The surface this nanobody covers, on a YjzC family protein from Planctomycetia, is mostly loop, with a histidine and a phenylalanine contributed by strands. All structures and effects on binding here are a prediction model's presumably sensible estimates, and none has been measured.

Target: MSTSTQVRIHTGQPCPASGIYRFDGYLDGTIYPSPLPGEREVALSRPNIAPPIRSANKGCFWLLVRPS

Starting nanobody: QVQLQESGGGLVQAGGSLRLSCAASGHTSSIAAVGWFRQAPGKEREFVGAIILSIDFTSYADSVKDRFTISRDNAKNTVYLEMNNLKPEDTAVYYCAAGLPDSMYRLYRGEADYWGQGTQVTVSS

Numbering is sequential along each chain and follows no antibody scheme. In the binder's CDR2, Ile52 rests on target Thr11, Ser54 hydrogen-bonds to the backbone of target Gly12, Ile55 meets target Ile49, and Phe57 lies across target Pro52, Asn57 and Lys58.

In CDR3, the Pro101 backbone hydrogen-bonds to target His10, which binder Met104 also touches. Binder Tyr105 covers target Leu27 and Phe61, and binder Tyr108 covers target Leu27 and Asp28. Next to it, Arg109 leans on target Asp28 and hydrogen-bonds to the Leu27 backbone. This design is the first incumbent, the running best against which a trial is judged.

## Trial 1

With Y105R and E111R, expected binding is about unchanged, so neither is kept. Binder Arg105 still meets target Phe61 but leaves Leu27 and approaches the like-charged target Arg8, while binder Arg109 loses its hydrogen bond. New packing, of binder Ile55 on target Gly12 and binder Met104 on target Leu27, may compensate. Binder position 111 has no lasting contact either way.

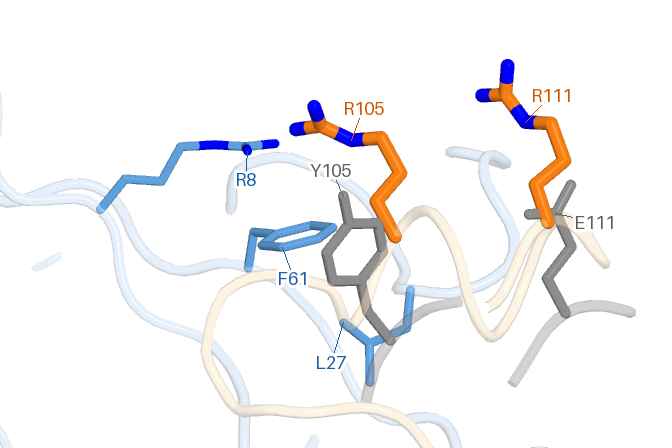
Y105R and E111R, with old side chains gray, new ones orange, and target Arg8, Leu27 and Phe61 blue. Only one of the repeated predictions is pictured each time, with dashes for its possible hydrogen bonds; the text counts only contacts that most of the models share.

## Trial 2

Pairing Y105R with Y108F is expected to give a far weaker binder. Both tyrosines that covered target Leu27 are replaced, and the nanobody can no longer be placed reliably, leaving no new contacts to interpret.

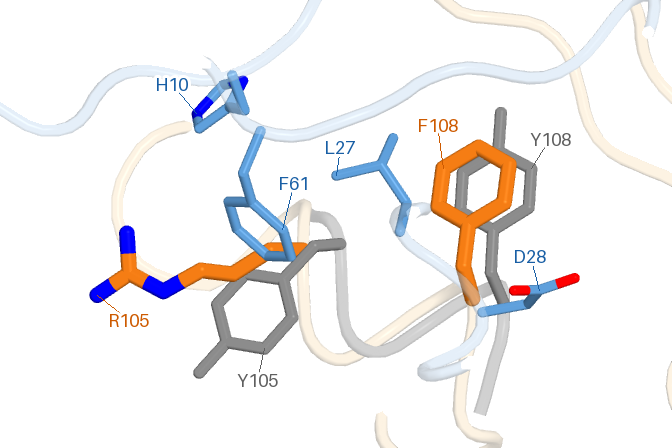
Y105R and Y108F with target His10, Leu27, Asp28 and Phe61.

## Trial 3

Y105R alone is expected to bind about as well as the incumbent, which stays. The contacts shift as in trial 1, and binder Pro101 also loses its bond to target His10. Trial 2's drop therefore follows from adding Y108F, at least in this background.

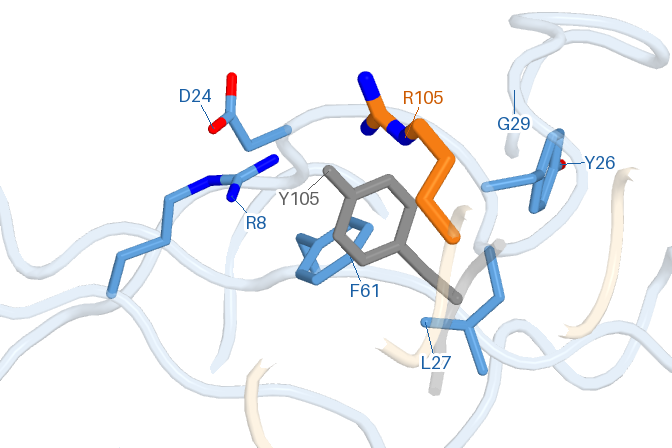
Y105R, with the old binder laid onto the new pose, and target Arg8, Leu27 and Phe61 among the residues drawn.

## Trial 4

S54P, F57P and Y108L together make for a much weaker expected binder, with no dependable pose. The binder gives up the hydroxyl facing target Gly12 and two interface rings, and the prolines may also distort CDR2.

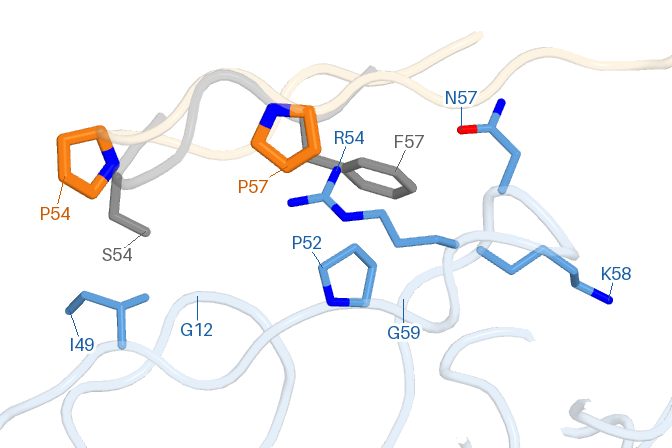
F57P and S54P laid onto the earlier pose, with target Gly12, Pro52, Asn57 and Lys58.

## Trial 5

The variant carrying I52P, S59F and Y108F is expected to be far weaker, and its placement is uncertain. Proline replaces the isoleucine on target Thr11, and a bulky ring replaces a serine that only grazed target Asn57. Their effects cannot be separated from that of Y108F.

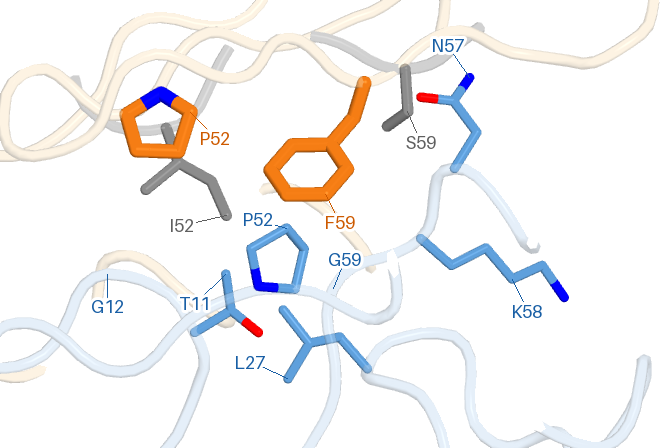
S59F and I52P with target Thr11, Asn57, Lys58 and Gly59.

## Trial 6

Combining S59E, Y105R and Y108F gives what is expected to be a stronger binder, and it becomes the incumbent. Where serine hardly reached the target, binder Glu59 lies against target Lys58 and hydrogen-bonds to the backbone of target Gly59. Binder Arg105 now sits on target His10 and Phe61, binder Phe108 keeps only target Leu27, and binder Pro101 loses its hydrogen bond.

Only S59E separates this from trial 2, so it earns the credit in this background. Its reach, and its charge beside a lysine, plausibly outweigh repulsion from nearby target Asp28.

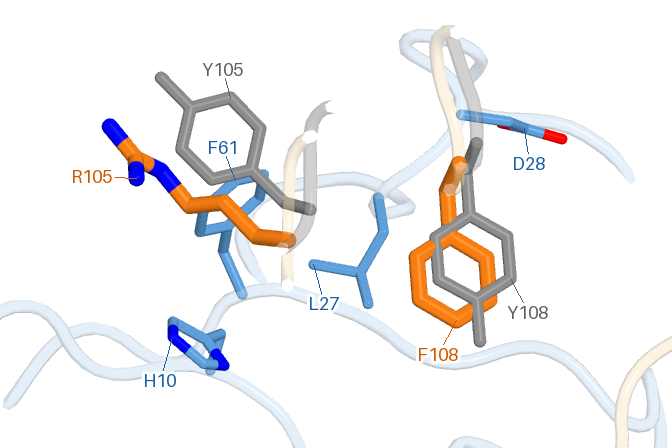
Y105R and Y108F with target His10, Leu27, Asp28 and Phe61.

## Trial 7

S54V, F57N and R109K are expected to weaken binding greatly, and no convincing pose emerges. Valine lacks the hydroxyl that bonded to target Gly12, asparagine offers target Pro52 little nonpolar surface, and lysine removes the guanidinium near target Asp28. Any of these could contribute.

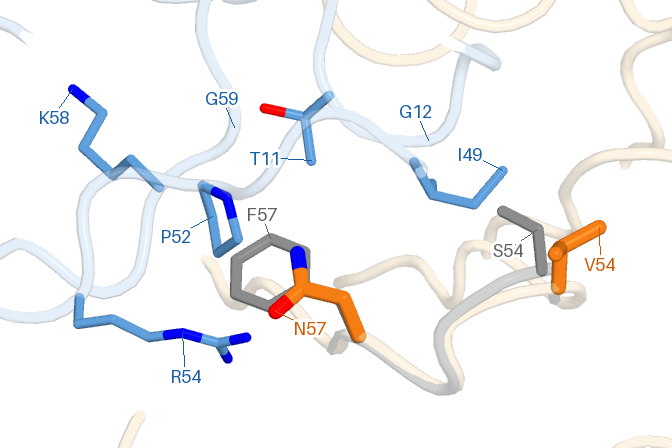
F57N and S54V laid onto the earlier pose, with target Gly12, Pro52 and Lys58.

## Trial 8

With I52S, F57Y and E59N, the expectation is a far weaker binder, again without a reliable placement. The substitutions alter three CDR2 contacts at once, including those with target Thr11, Pro52 and Gly59, so even the conservative tyrosine cannot be judged alone.

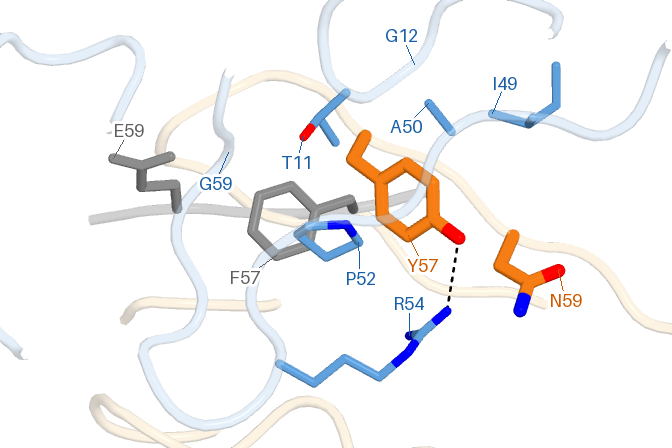
F57Y and E59N with target Thr11, Pro52 and Gly59.

## Trial 9

I55L, E59Q and F108R yield a design expected to be a much weaker binder. The pose is too uncertain to read, though losing the negative charge beside target Lys58, or putting a positive one against target Leu27, could be costly. So could reshaping the side chain on target Ile49.

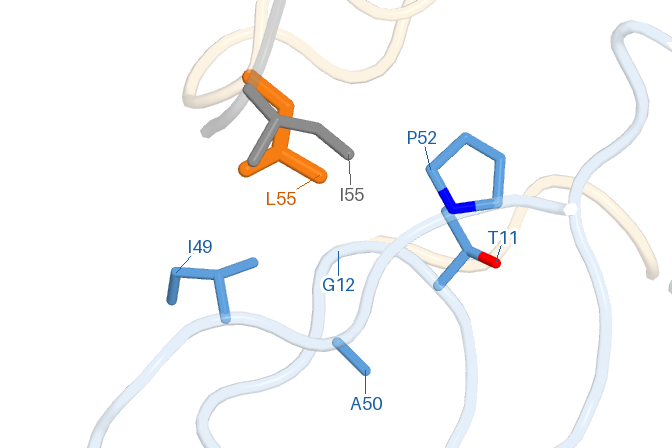
I55L laid onto the earlier pose, with target Gly12, Ile49 and Pro52.

## Trial 10

T58F is expected to be a weaker binder than the incumbent. Threonine and phenylalanine both merely brush target Asn57, so the contacts do not explain the loss.

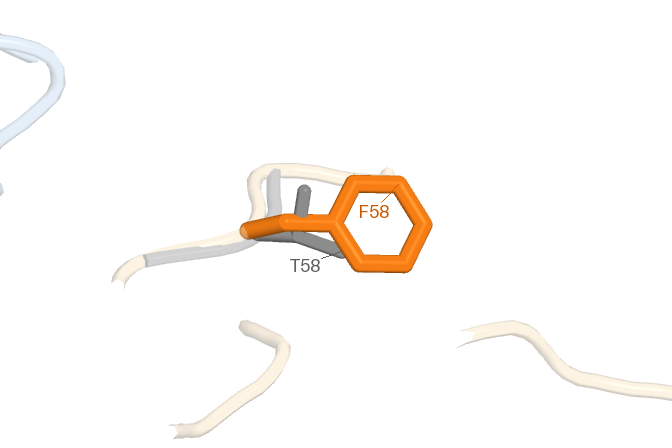
T58F, with no target residue close enough to draw.

## Trial 11

E111R on its own is expected to make a stronger binder, and it is carried forward. Neither side chain holds a contact with the target, so the cause is unclear. The same substitution made no evident difference in trial 1, which suggests an indirect effect that depends on the rest of the binder.

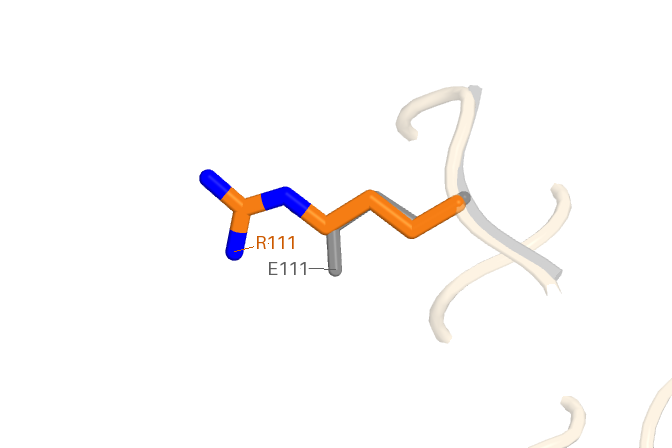
E111R, with no target residue near enough to show.

## Trial 12

Adding A32G and L53F strengthens expected binding, and both join the incumbent. Neither position engages the target steadily, before or after, but binder Met104 gains a contact with target Gly12. The binder's loops may settle differently, though neither substitution can be credited alone.

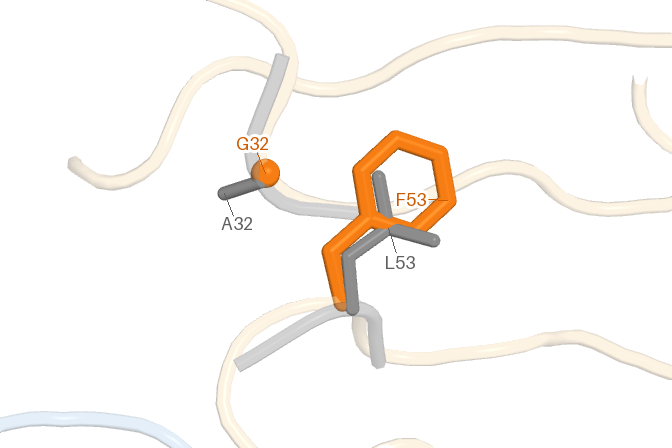
A32G and L53F, with no target residue within drawing range.

## Trial 13

After F108I and R109K, a far weaker binder is expected. Binder Ile108 keeps target Leu27 and adds Asp28, but Lys109 loses the arginine's hold on target Asp28 and Gly29. Binder Ser54 loses its hydrogen bond, and binder Met104 trades target His10 and Gly12 for Leu27. New contacts with target Thr11 and Gln13 apparently fail to make up for this rearrangement.

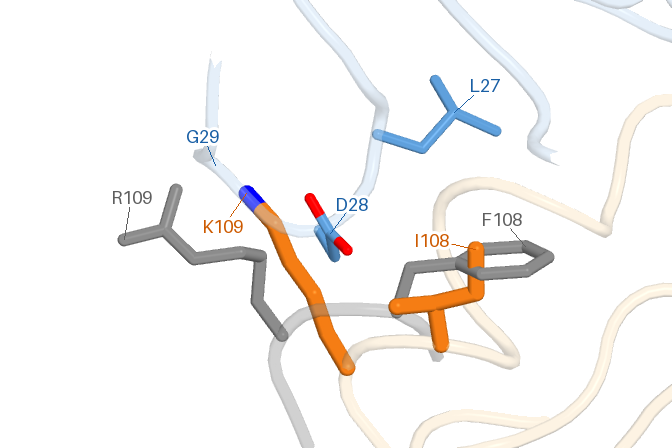
F108I and R109K with target Leu27, Asp28 and Gly29.

## Trial 14

The single substitution S54F is expected to produce a much weaker binder. The hydrogen bond to target Gly12 gives way to a glancing touch, while binder Arg109 leaves target Gly29 and bonds to the Leu27 backbone. The backbone at Gly12 seems to want a small polar partner, which a phenyl ring cannot be.

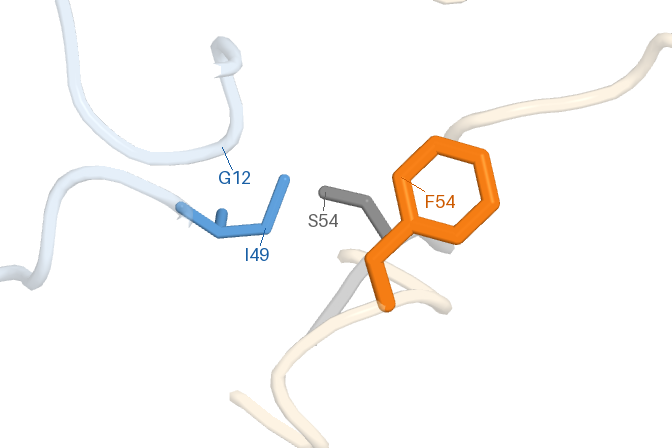
S54F with target Gly12 and Ile49.

## Trial 15

For I55Y with F108T, expected binding falls steeply and no trustworthy pose remains. The side chain on target Ile49 grows, while the one on target Leu27 becomes small and polar. Either could spoil a hydrophobic contact.

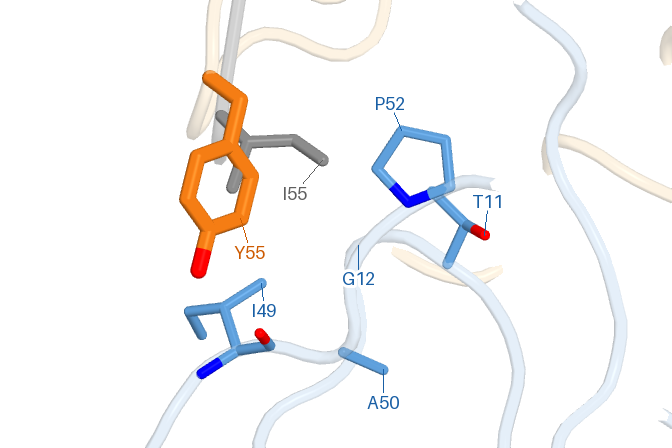
I55Y laid onto the earlier pose, with target Gly12, Ile49 and Pro52.

## Trial 16

R106K is expected to be about as strong a binder as the incumbent, and is not adopted. Neither arginine nor lysine makes a persistent target contact here, and the charge is preserved.

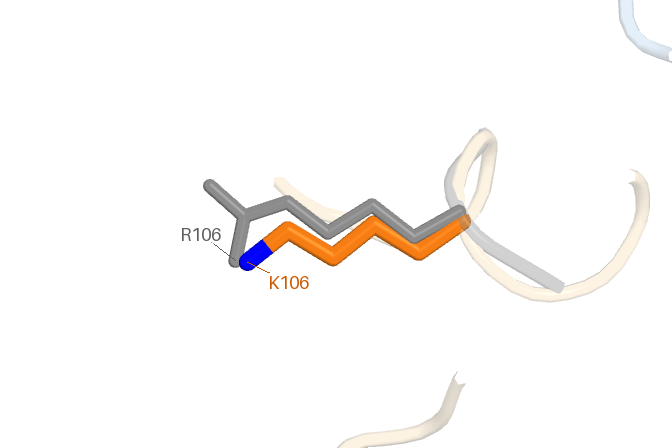
R106K, with no target residue close enough to appear.

## Trial 17

Together, S54G and P101L are expected to make a far weaker binder. Binder Gly54 loses the bond to target Gly12 and only skims target Ile49, and binder Ile52 comes off target Thr11. Binder Leu101 loses proline's faint touch on target His10 and Gln13. This fits a need for the serine hydroxyl, though P101L may share the blame.

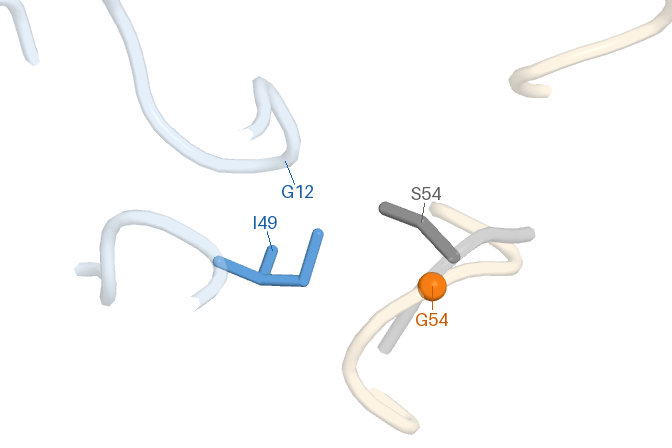
S54G with target Gly12 and Ile49.

## Trial 18

The pair I55F and P101Q is expected to be a weaker binder. Binder Phe55 spreads beyond target Ile49 onto Thr11, Gly12 and Pro52, while binder Gln101 loses proline's light contacts. Broader packing brings no net gain, and either substitution could be responsible.

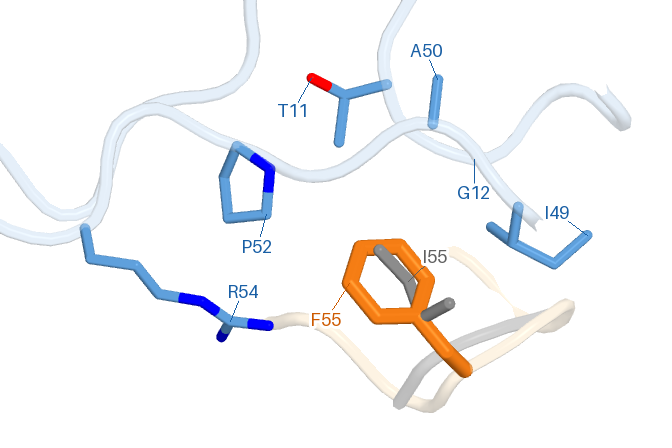
I55F with target Thr11, Gly12, Ile49 and Pro52.

## The final design

The best design overall is that of trial 12, carrying A32G, L53F, S59E, Y105R, Y108F and E111R. It is expected to be a far stronger binder than the start, and its interface is modelled with confidence.

Final nanobody: QVQLQESGGGLVQAGGSLRLSCAASGHTSSIGAVGWFRQAPGKEREFVGAIIFSIDFTEYADSVKDRFTISRDNAKNTVYLEMNNLKPEDTAVYYCAAGLPDSMRRLFRGRADYWGQGTQVTVSS

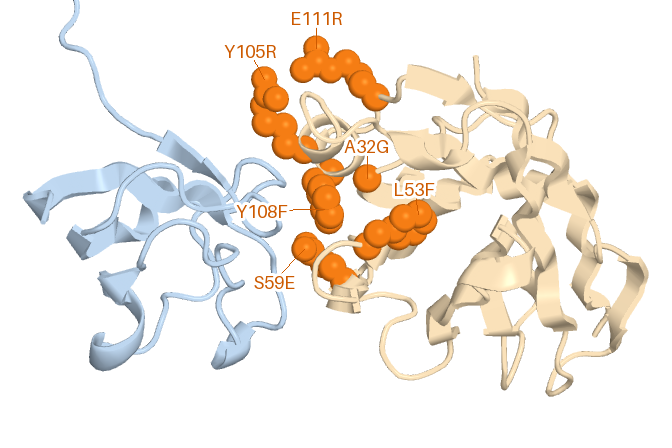
The whole final complex, target pale blue and binder pale orange, with side chains that differ from the start as orange spheres.

## What this target wants

The predictions favor a CDR2 that hydrogen-bonds to the target's loop backbone at two points: a small Ser54 to target Gly12, and a long, acidic Glu59 to target Gly59, beside target Lys58. Around these they favor hydrophobic packing, with binder Ile52 on target Thr11, Ile55 on target Ile49 and Phe57 over target Pro52, although none of those three is changed alone.

In CDR3, the favored arrangement puts Met104 on target His10 and Gly12, Arg105 on target His10 and Phe61, a ring at 108 on target Leu27, and Arg109 on target Asp28 and Gly29. Tyrosine does about as well at binder position 105 in the starting background. Away from direct contact, binder Arg111 and the Gly32 and Phe53 pair help for reasons that remain unclear.

The predictions argue against phenylalanine at binder positions 54 and 58. They also disfavor combinations that put proline in CDR2, replace binder Ser54, Glu59 or Pro101, remove the ring at 108, or exchange Arg109 for lysine.